User: The target is a DUF2513 domain-containing protein from Vibrionales.

Target sequence: MRIDVQYISSLLSVFLESDTAHITLSVLENAGVKIYTDDRKGLDEKFVFHAQLLVENGLVSDKDLRSDSLNTFGISYNKSGGTIVERDVRLTQQGHDFASALNNKEVLEKLKTELTNAPFRVLFDGSQKLLEHYLTKKLDALLA

Starting minibinder: GQSVTFNLNDAKKIDGLYVVRFFNDDPPVLAAHFDKSGIYKLDDKYSAEVKIDGDIATVTLLN

Predicted starting complex, target first:
Amino acid sequence: MRIDVQYISSLLSVFLESDTAHITLSVLENAGVKIYTDDRKGLDEKFVFHAQLLVENGLVSDKDLRSDSLNTFGISYNKSGGTIVERDVRLTQQGHDFASALNNKEVLEKLKTELTNAPFRVLFDGSQKLLEHYLTKKLDALLA
Amino acid sequence: GQSVTFNLNDAKKIDGLYVVRFFNDDPPVLAAHFDKSGIYKLDDKYSAEVKIDGDIATVTLLN
């Protein structure tokens, strides 16, 4: 499965739009993130892939600042399935930086068109550089 | 069955209740809602046994 930067932008925006310091998987689902398969027998593979990517890269954590597995989201696997406990999940500083950059329409569109299939590190670093570029342009216009 | 053990201080309540969801290949995702120890019927086939000892909860899917 390939990284979908539009999907990541949509997922992370739920954190930005919340008035709380933390959210849960139920909040993500209620905001329209597909957590479960259509038959609700398992977890959506696109969600699992991107959730693991967010955890692996330290973009999300639990309330105790741990980011080591899908258990950050309250997800635990076993031999015959798994469990989900409602847990508080937050954006880390890097998660907030990425979410803020992807929330800029110009940054998001540039990443989608110019950095197609780029590794995560390139997408992250590119998002920061693009956001800085557009904010600098905005500041220059304001000072005119 | 499936079982999970967790610290209640790490969990979030929804409408005053803790929520544990079980997923596997046969039934759709089942949810147990609880605030104390007990046995909670989830559907015609499954129940959840909740054991709370201090801050530690163990929730087990029963068939």

Model: All structures and binding outcomes here are computed predictions, not measurements.

User: Does binding survive the binder swap A31S intact?

Model: Yes, and it is predicted to improve. Neither alanine nor serine at this third-strand position steadily touches the target. Elsewhere, binder Q2 gains contact with target N78 and S80, while binder V4 leaves target V85, but the contacts give no direct explanation. This mutant becomes the running best.

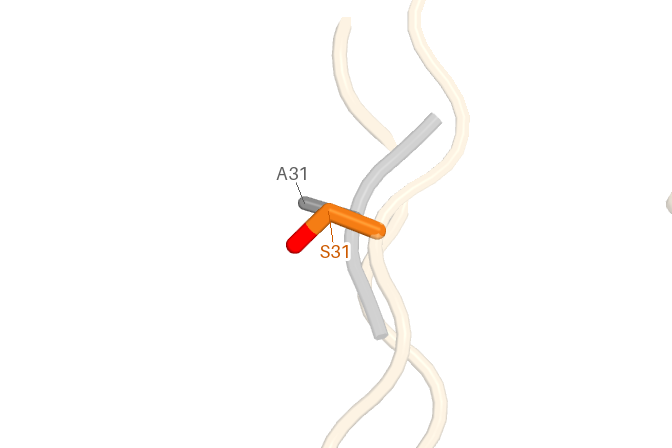
A31S is shown with the old side chain gray and the new one orange; target residues, otherwise blue, are too distant to appear. In every panel, a dashed line is a polar contact in that particular model; the description keeps to bonds found in a majority of the models.

User: Would you expect K12G to destabilise the complex?

Model: Yes, it is likely destabilised. The binder's loop lysine rests against target T24 and E86. Glycine keeps only the backbone hydrogen bond to E86, suggesting that the side chain's packing matters. K12 stays.

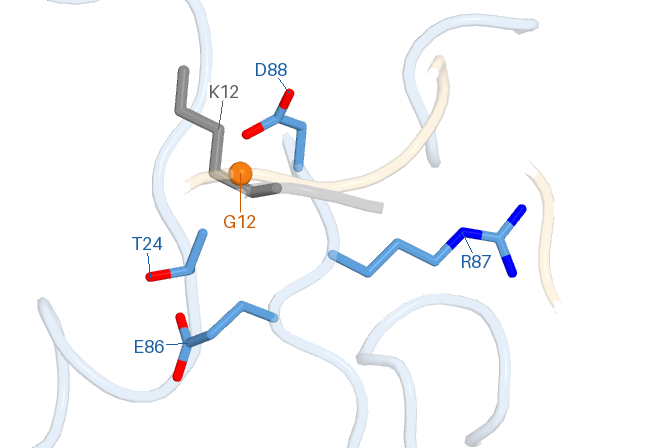
K12G is shown with target T24, E86, R87 and D88.

User: Does R21H make the binder less effective?

Model: No, it is predicted to be more effective. In the binder's second strand, arginine forms a salt bridge with target E86. Histidine hydrogen-bonds to E86 instead and nestles against both it and target I84, preserving the backbone bond to I84. The compact ring may fit this surface more closely. R21H is carried forward.

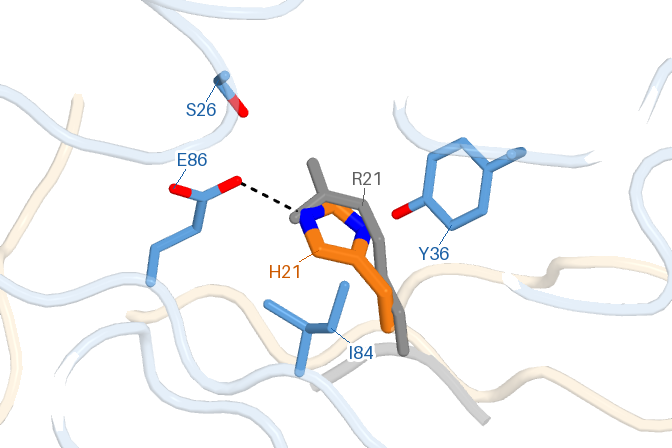
R21H is shown with target S26, Y36, I84 and E86.

User: Does D25P bring stronger binding than the running best?

Model: No, predicted binding is about the same. The loop aspartate has a backbone hydrogen bond to target K41, whereas proline only grazes target K41 and S80. That bond seems dispensable. The swap is not kept.

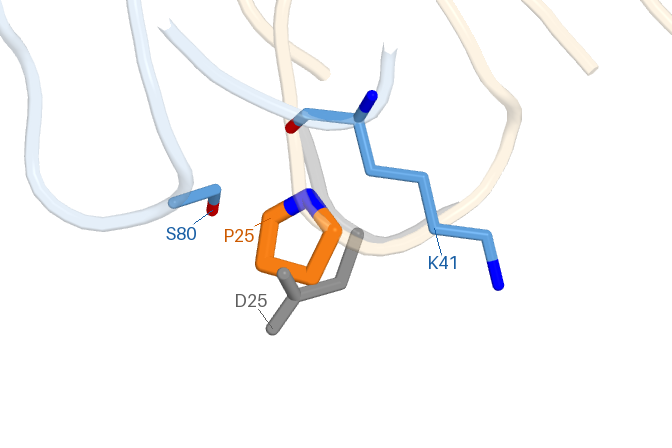
D25P is shown with target K41 and S80.

User: Does binding survive A11L+F23R intact?

Model: No, it is predicted to weaken greatly. Binder F23, in the second strand, sits among target residues including L43, Y77 and I84. Arginine loses much of that packing and, despite bonding to the backbone of target R40, brings like charges together. In the binder's loop, L11 reaches target V85, which alanine only brushed. Putting charge in a hydrophobic pocket is the likelier problem, though neither swap is isolated. Both are dropped.

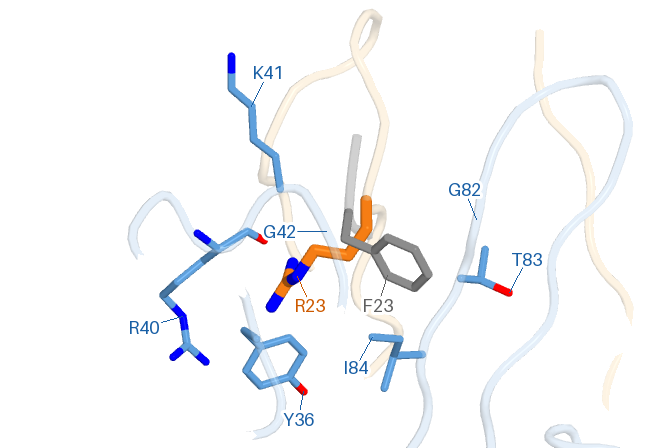
F23R is shown with target residues including R40, K41, G82 and I84.

User: Would you expect F6E+V19T to destabilise the complex?

Model: Yes, it is likely less stable. In the binder's first strand, E6 retains phenylalanine's contact with target V85 and adds a salt bridge to target R87. In the second, T19 keeps valine's backbone bond and contact with target E86. Both swaps reduce hydrophobicity, which may cost more than the bridge gains, but the contacts do not settle it. Neither is kept.

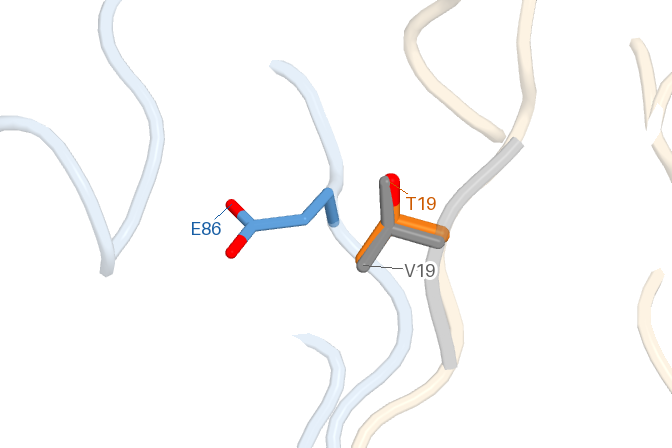
V19T is shown with target E86.

User: Does K12Q+F22S render the binder less effective?

Model: Yes, far less effective by prediction. Binder K12 had touched target T24 and R87 and formed a salt bridge with target D88, while binder F22, in the second strand, lay against target T83. The mutant cannot be placed reliably on the target, so its contacts are unknown. Losing the charge, the ring or both could be responsible. The running best stands.

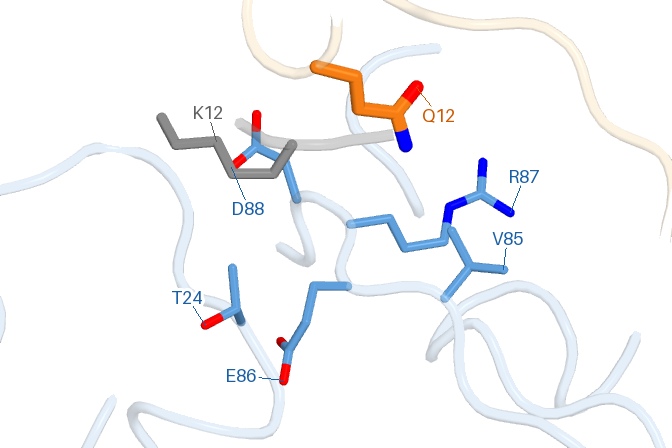
K12Q is overlaid on the earlier design's pose, with target T24, E86, R87 and D88.

User: Does P28G strengthen binding?

Model: No, modelled binding roughly matches the running best. The loop proline leans on target R40 and K41, which glycine scarcely reaches, while binder F23 gains contact with target Y36. Proline's packing appears nonessential, but the swap is not adopted.

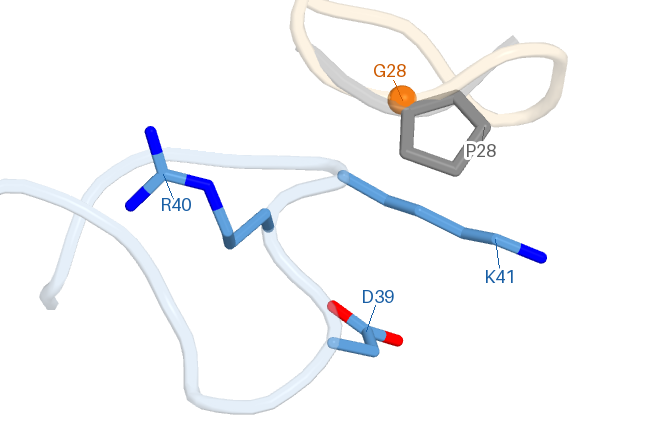
P28G is shown with target D39, R40 and K41.

User: Does binding come through Q2L intact?

Model: Yes, it is predicted to be essentially unchanged. Near the binder's N-terminus, glutamine touches target N78, whereas leucine meets target G81 and G82. Losses elsewhere include the salt bridge from binder K12 to target D88, so the changes may cancel. Q2 stays.

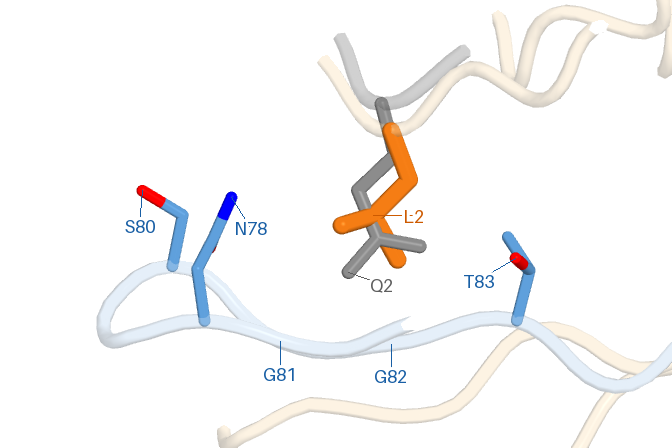
Q2L is shown with target N78, S80, G81, G82 and T83.

User: Would you expect L17K+D25P to destabilise the complex?

Model: No, stability likely stays about the same. Binder loop position 17 has no lasting target contact with either side chain. Proline at 25 trades the backbone bond to target K41 for contact with target S80, apparently an even exchange. This mutant is set aside.

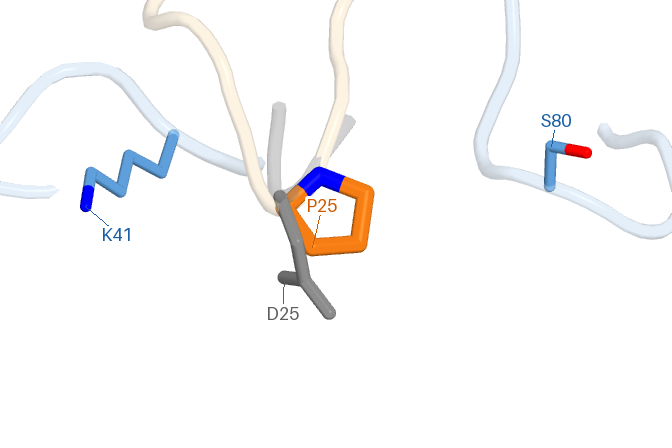
D25P is shown beside target K41 and S80.

User: Does V4S make the binder less effective?

Model: No, it is computed to be about equally effective. This first-strand valine touches target T83 and V85. Serine gives up V85 but stays against T83 and hydrogen-bonds to it and target N78, so polar bonds may compensate for lost packing. V4 is retained.

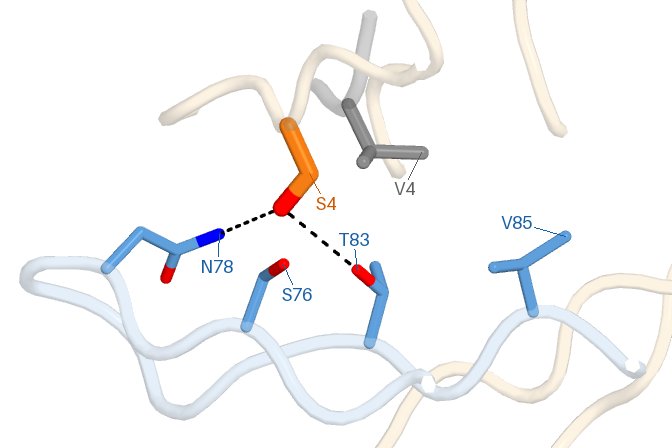
V4S is shown with target S76, N78, T83 and V85.

User: Does L17K+K45D bring stronger binding than the running best?

Model: Yes, stronger binding is predicted. Neither loop position steadily contacts the target, before or after. Binder D26 gains a salt bridge to target K41 as binder D25 loses its backbone bond there, so the effect may be indirect. L17K gave no gain alongside D25P, which points toward K45D or the combination, but K45D is not tested alone. Both swaps join the running best.

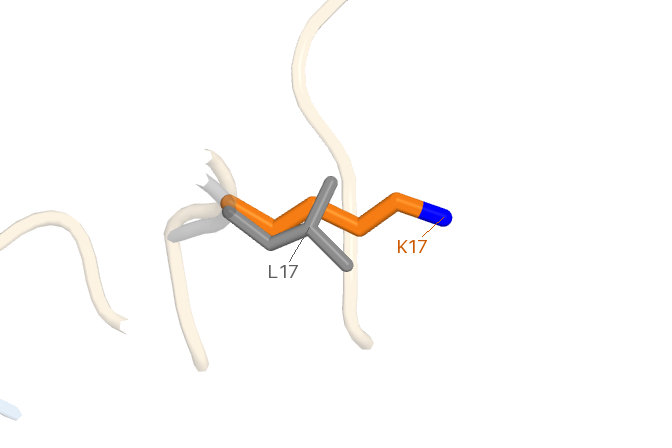
L17K is shown with no target residue near enough to draw.

User: Does binding survive F22N intact?

Model: No, predicted binding weakens sharply. Phenylalanine lies against target T83, while asparagine hardly reaches it or target G82. Binder Q2 and V4 also lose contacts, suggesting that the ring supports the neighbouring interface too. This fits the K12Q+F22S result, where a small polar residue also replaced it. F22 stays.

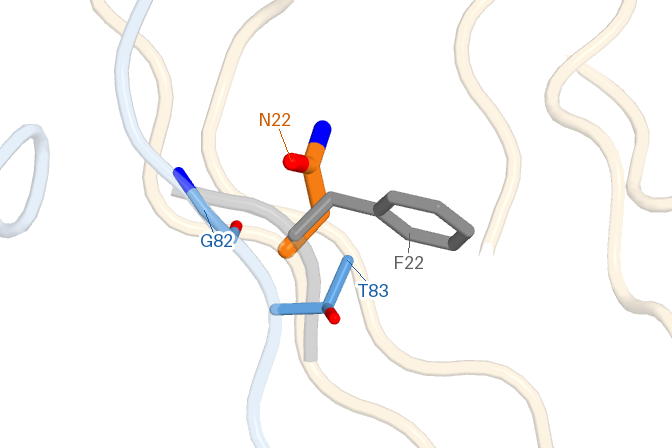
F22N is shown with target G82 and T83.

User: Would you expect K12R+D25H to destabilise the complex?

Model: Yes, it is likely destabilised severely. Arginine preserves most of lysine's contacts, including the salt bridge to target D88, but loses target R87. Histidine, like the aspartate it replaces, only skims target K41 and S80. Binder D26 loses its bridge to target K41, while binder D10 gains one to target R87. These mixed changes do not explain so large a drop. Neither swap is kept.

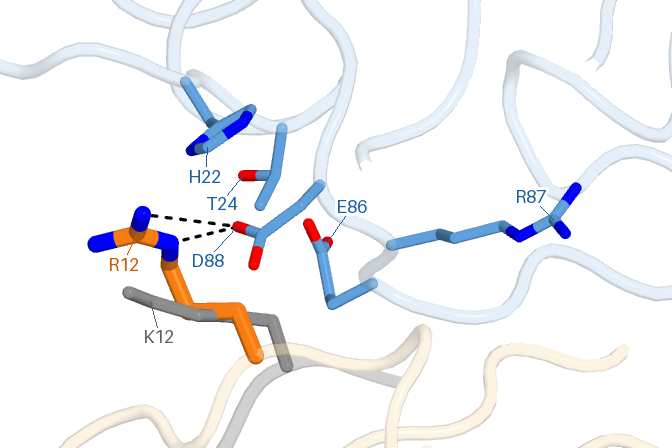
K12R is shown with target H22, T24, E86, R87 and D88.

User: Does D10H render the binder less effective?

Model: Yes, it is predicted to be less effective. The loop aspartate lies near the like-charged target D64, but forms a salt bridge with target R66 and a backbone bond to target R87. Histidine exchanges these for contact with target K63 and hydrogen bonds to target D64 and D88. The lost bridge may outweigh the relief from repulsion. D10 stays.

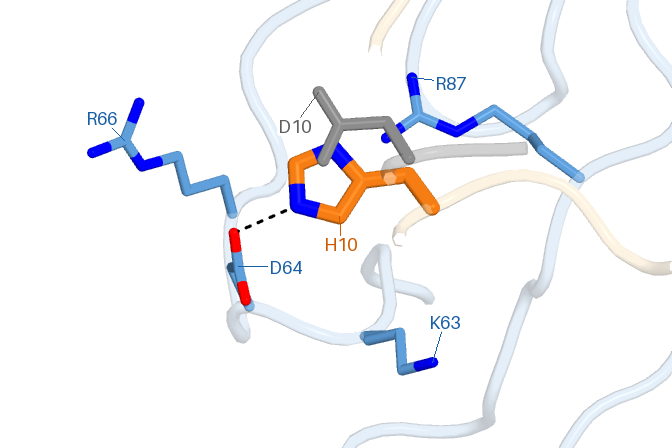
D10H is shown with target K63, D64, R66 and R87.

User: Does F23L+P28I bring about stronger binding?

Model: No, modelled binding is far weaker. Leucine keeps target L43 and G82 and gains Y36, but loses others, including Y77 and I84. Isoleucine loses proline's packing against target R40 and K41, and binder V29 loses its backbone bond to R40. Since P28G was tolerated, an underfilled pocket at 23 is plausible, though branched isoleucine could also disturb the loop. Both swaps are dropped.

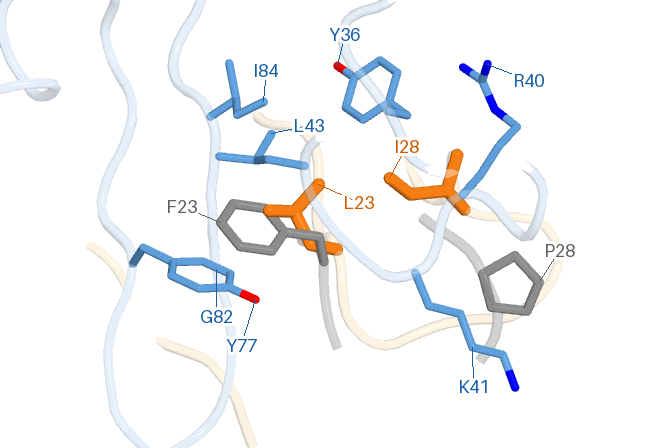
F23L+P28I is shown with target residues including R40, K41, L43, Y77 and I84.

User: Does binding survive D10T+F23Y intact?

Model: No, it is predicted to weaken greatly. Threonine gains a backbone bond to target D88 but lacks aspartate's bridge to target R66. Tyrosine remains against target L43 and I84, yet trades Y77 and G81 for Y36 and G42. Its hydroxyl may suit the pocket poorly, but the two effects cannot be separated. Neither swap is kept.

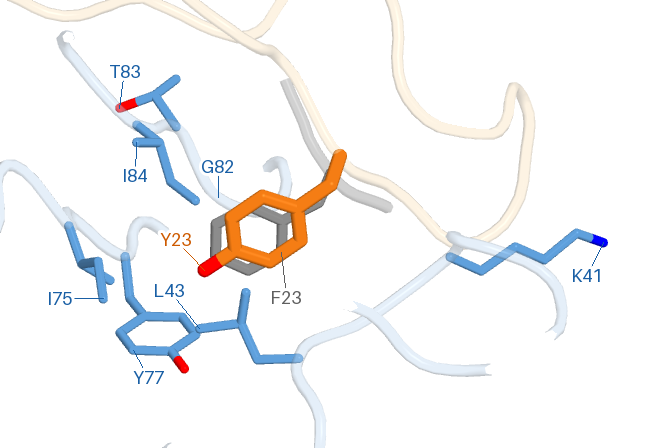
F23Y is shown with target residues including L43, I75, Y77 and I84.

User: Which design is best overall?

Model: The one carrying R21H+A31S+L17K+K45D, which has a confidently modelled interface and is predicted to bind far better than the start.

Final sequence: GQSVTFNLNDAKKIDGKYVVHFFNDDPPVLSAHFDKSGIYKLDDDYSAEVKIDGDIATVTLLN

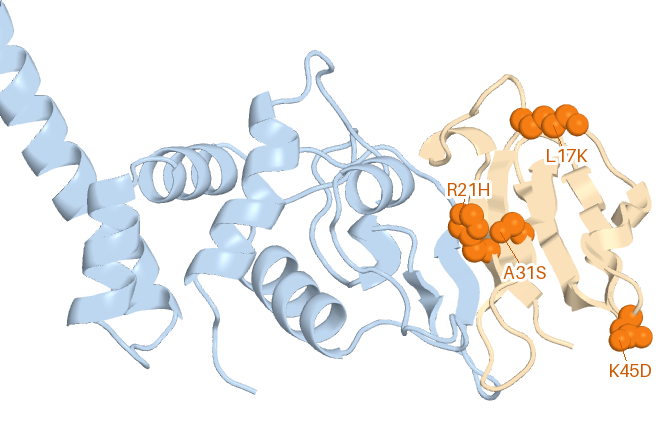
The final complex shows the target in pale blue and the binder in pale orange, with changed side chains as orange spheres.

User: What does this target want from a binder?

Model: The predictions favor a strand whose backbone pairs with the target, through binder V19, H21 and F23 to target E86, I84 and G82. Along it, they favor histidine over arginine at 21, phenylalanine at 22 against target T83, and phenylalanine at 23 among target L43, Y77 and I84.

In the loops, they favor aspartate at 10 facing target R66 and lysine at 12 beside target T24 and D88. Binder positions 2, 4, 25 and 28 each tolerate a single swap, while S31 and the K17 and D45 pair seem to help without direct contact.

They argue against small polar residues at 22, glycine at 12, removing the negative charge at 10, and making 6 and 19 polar together. Arginine, leucine and tyrosine at 23 also look risky, although each came with a second swap.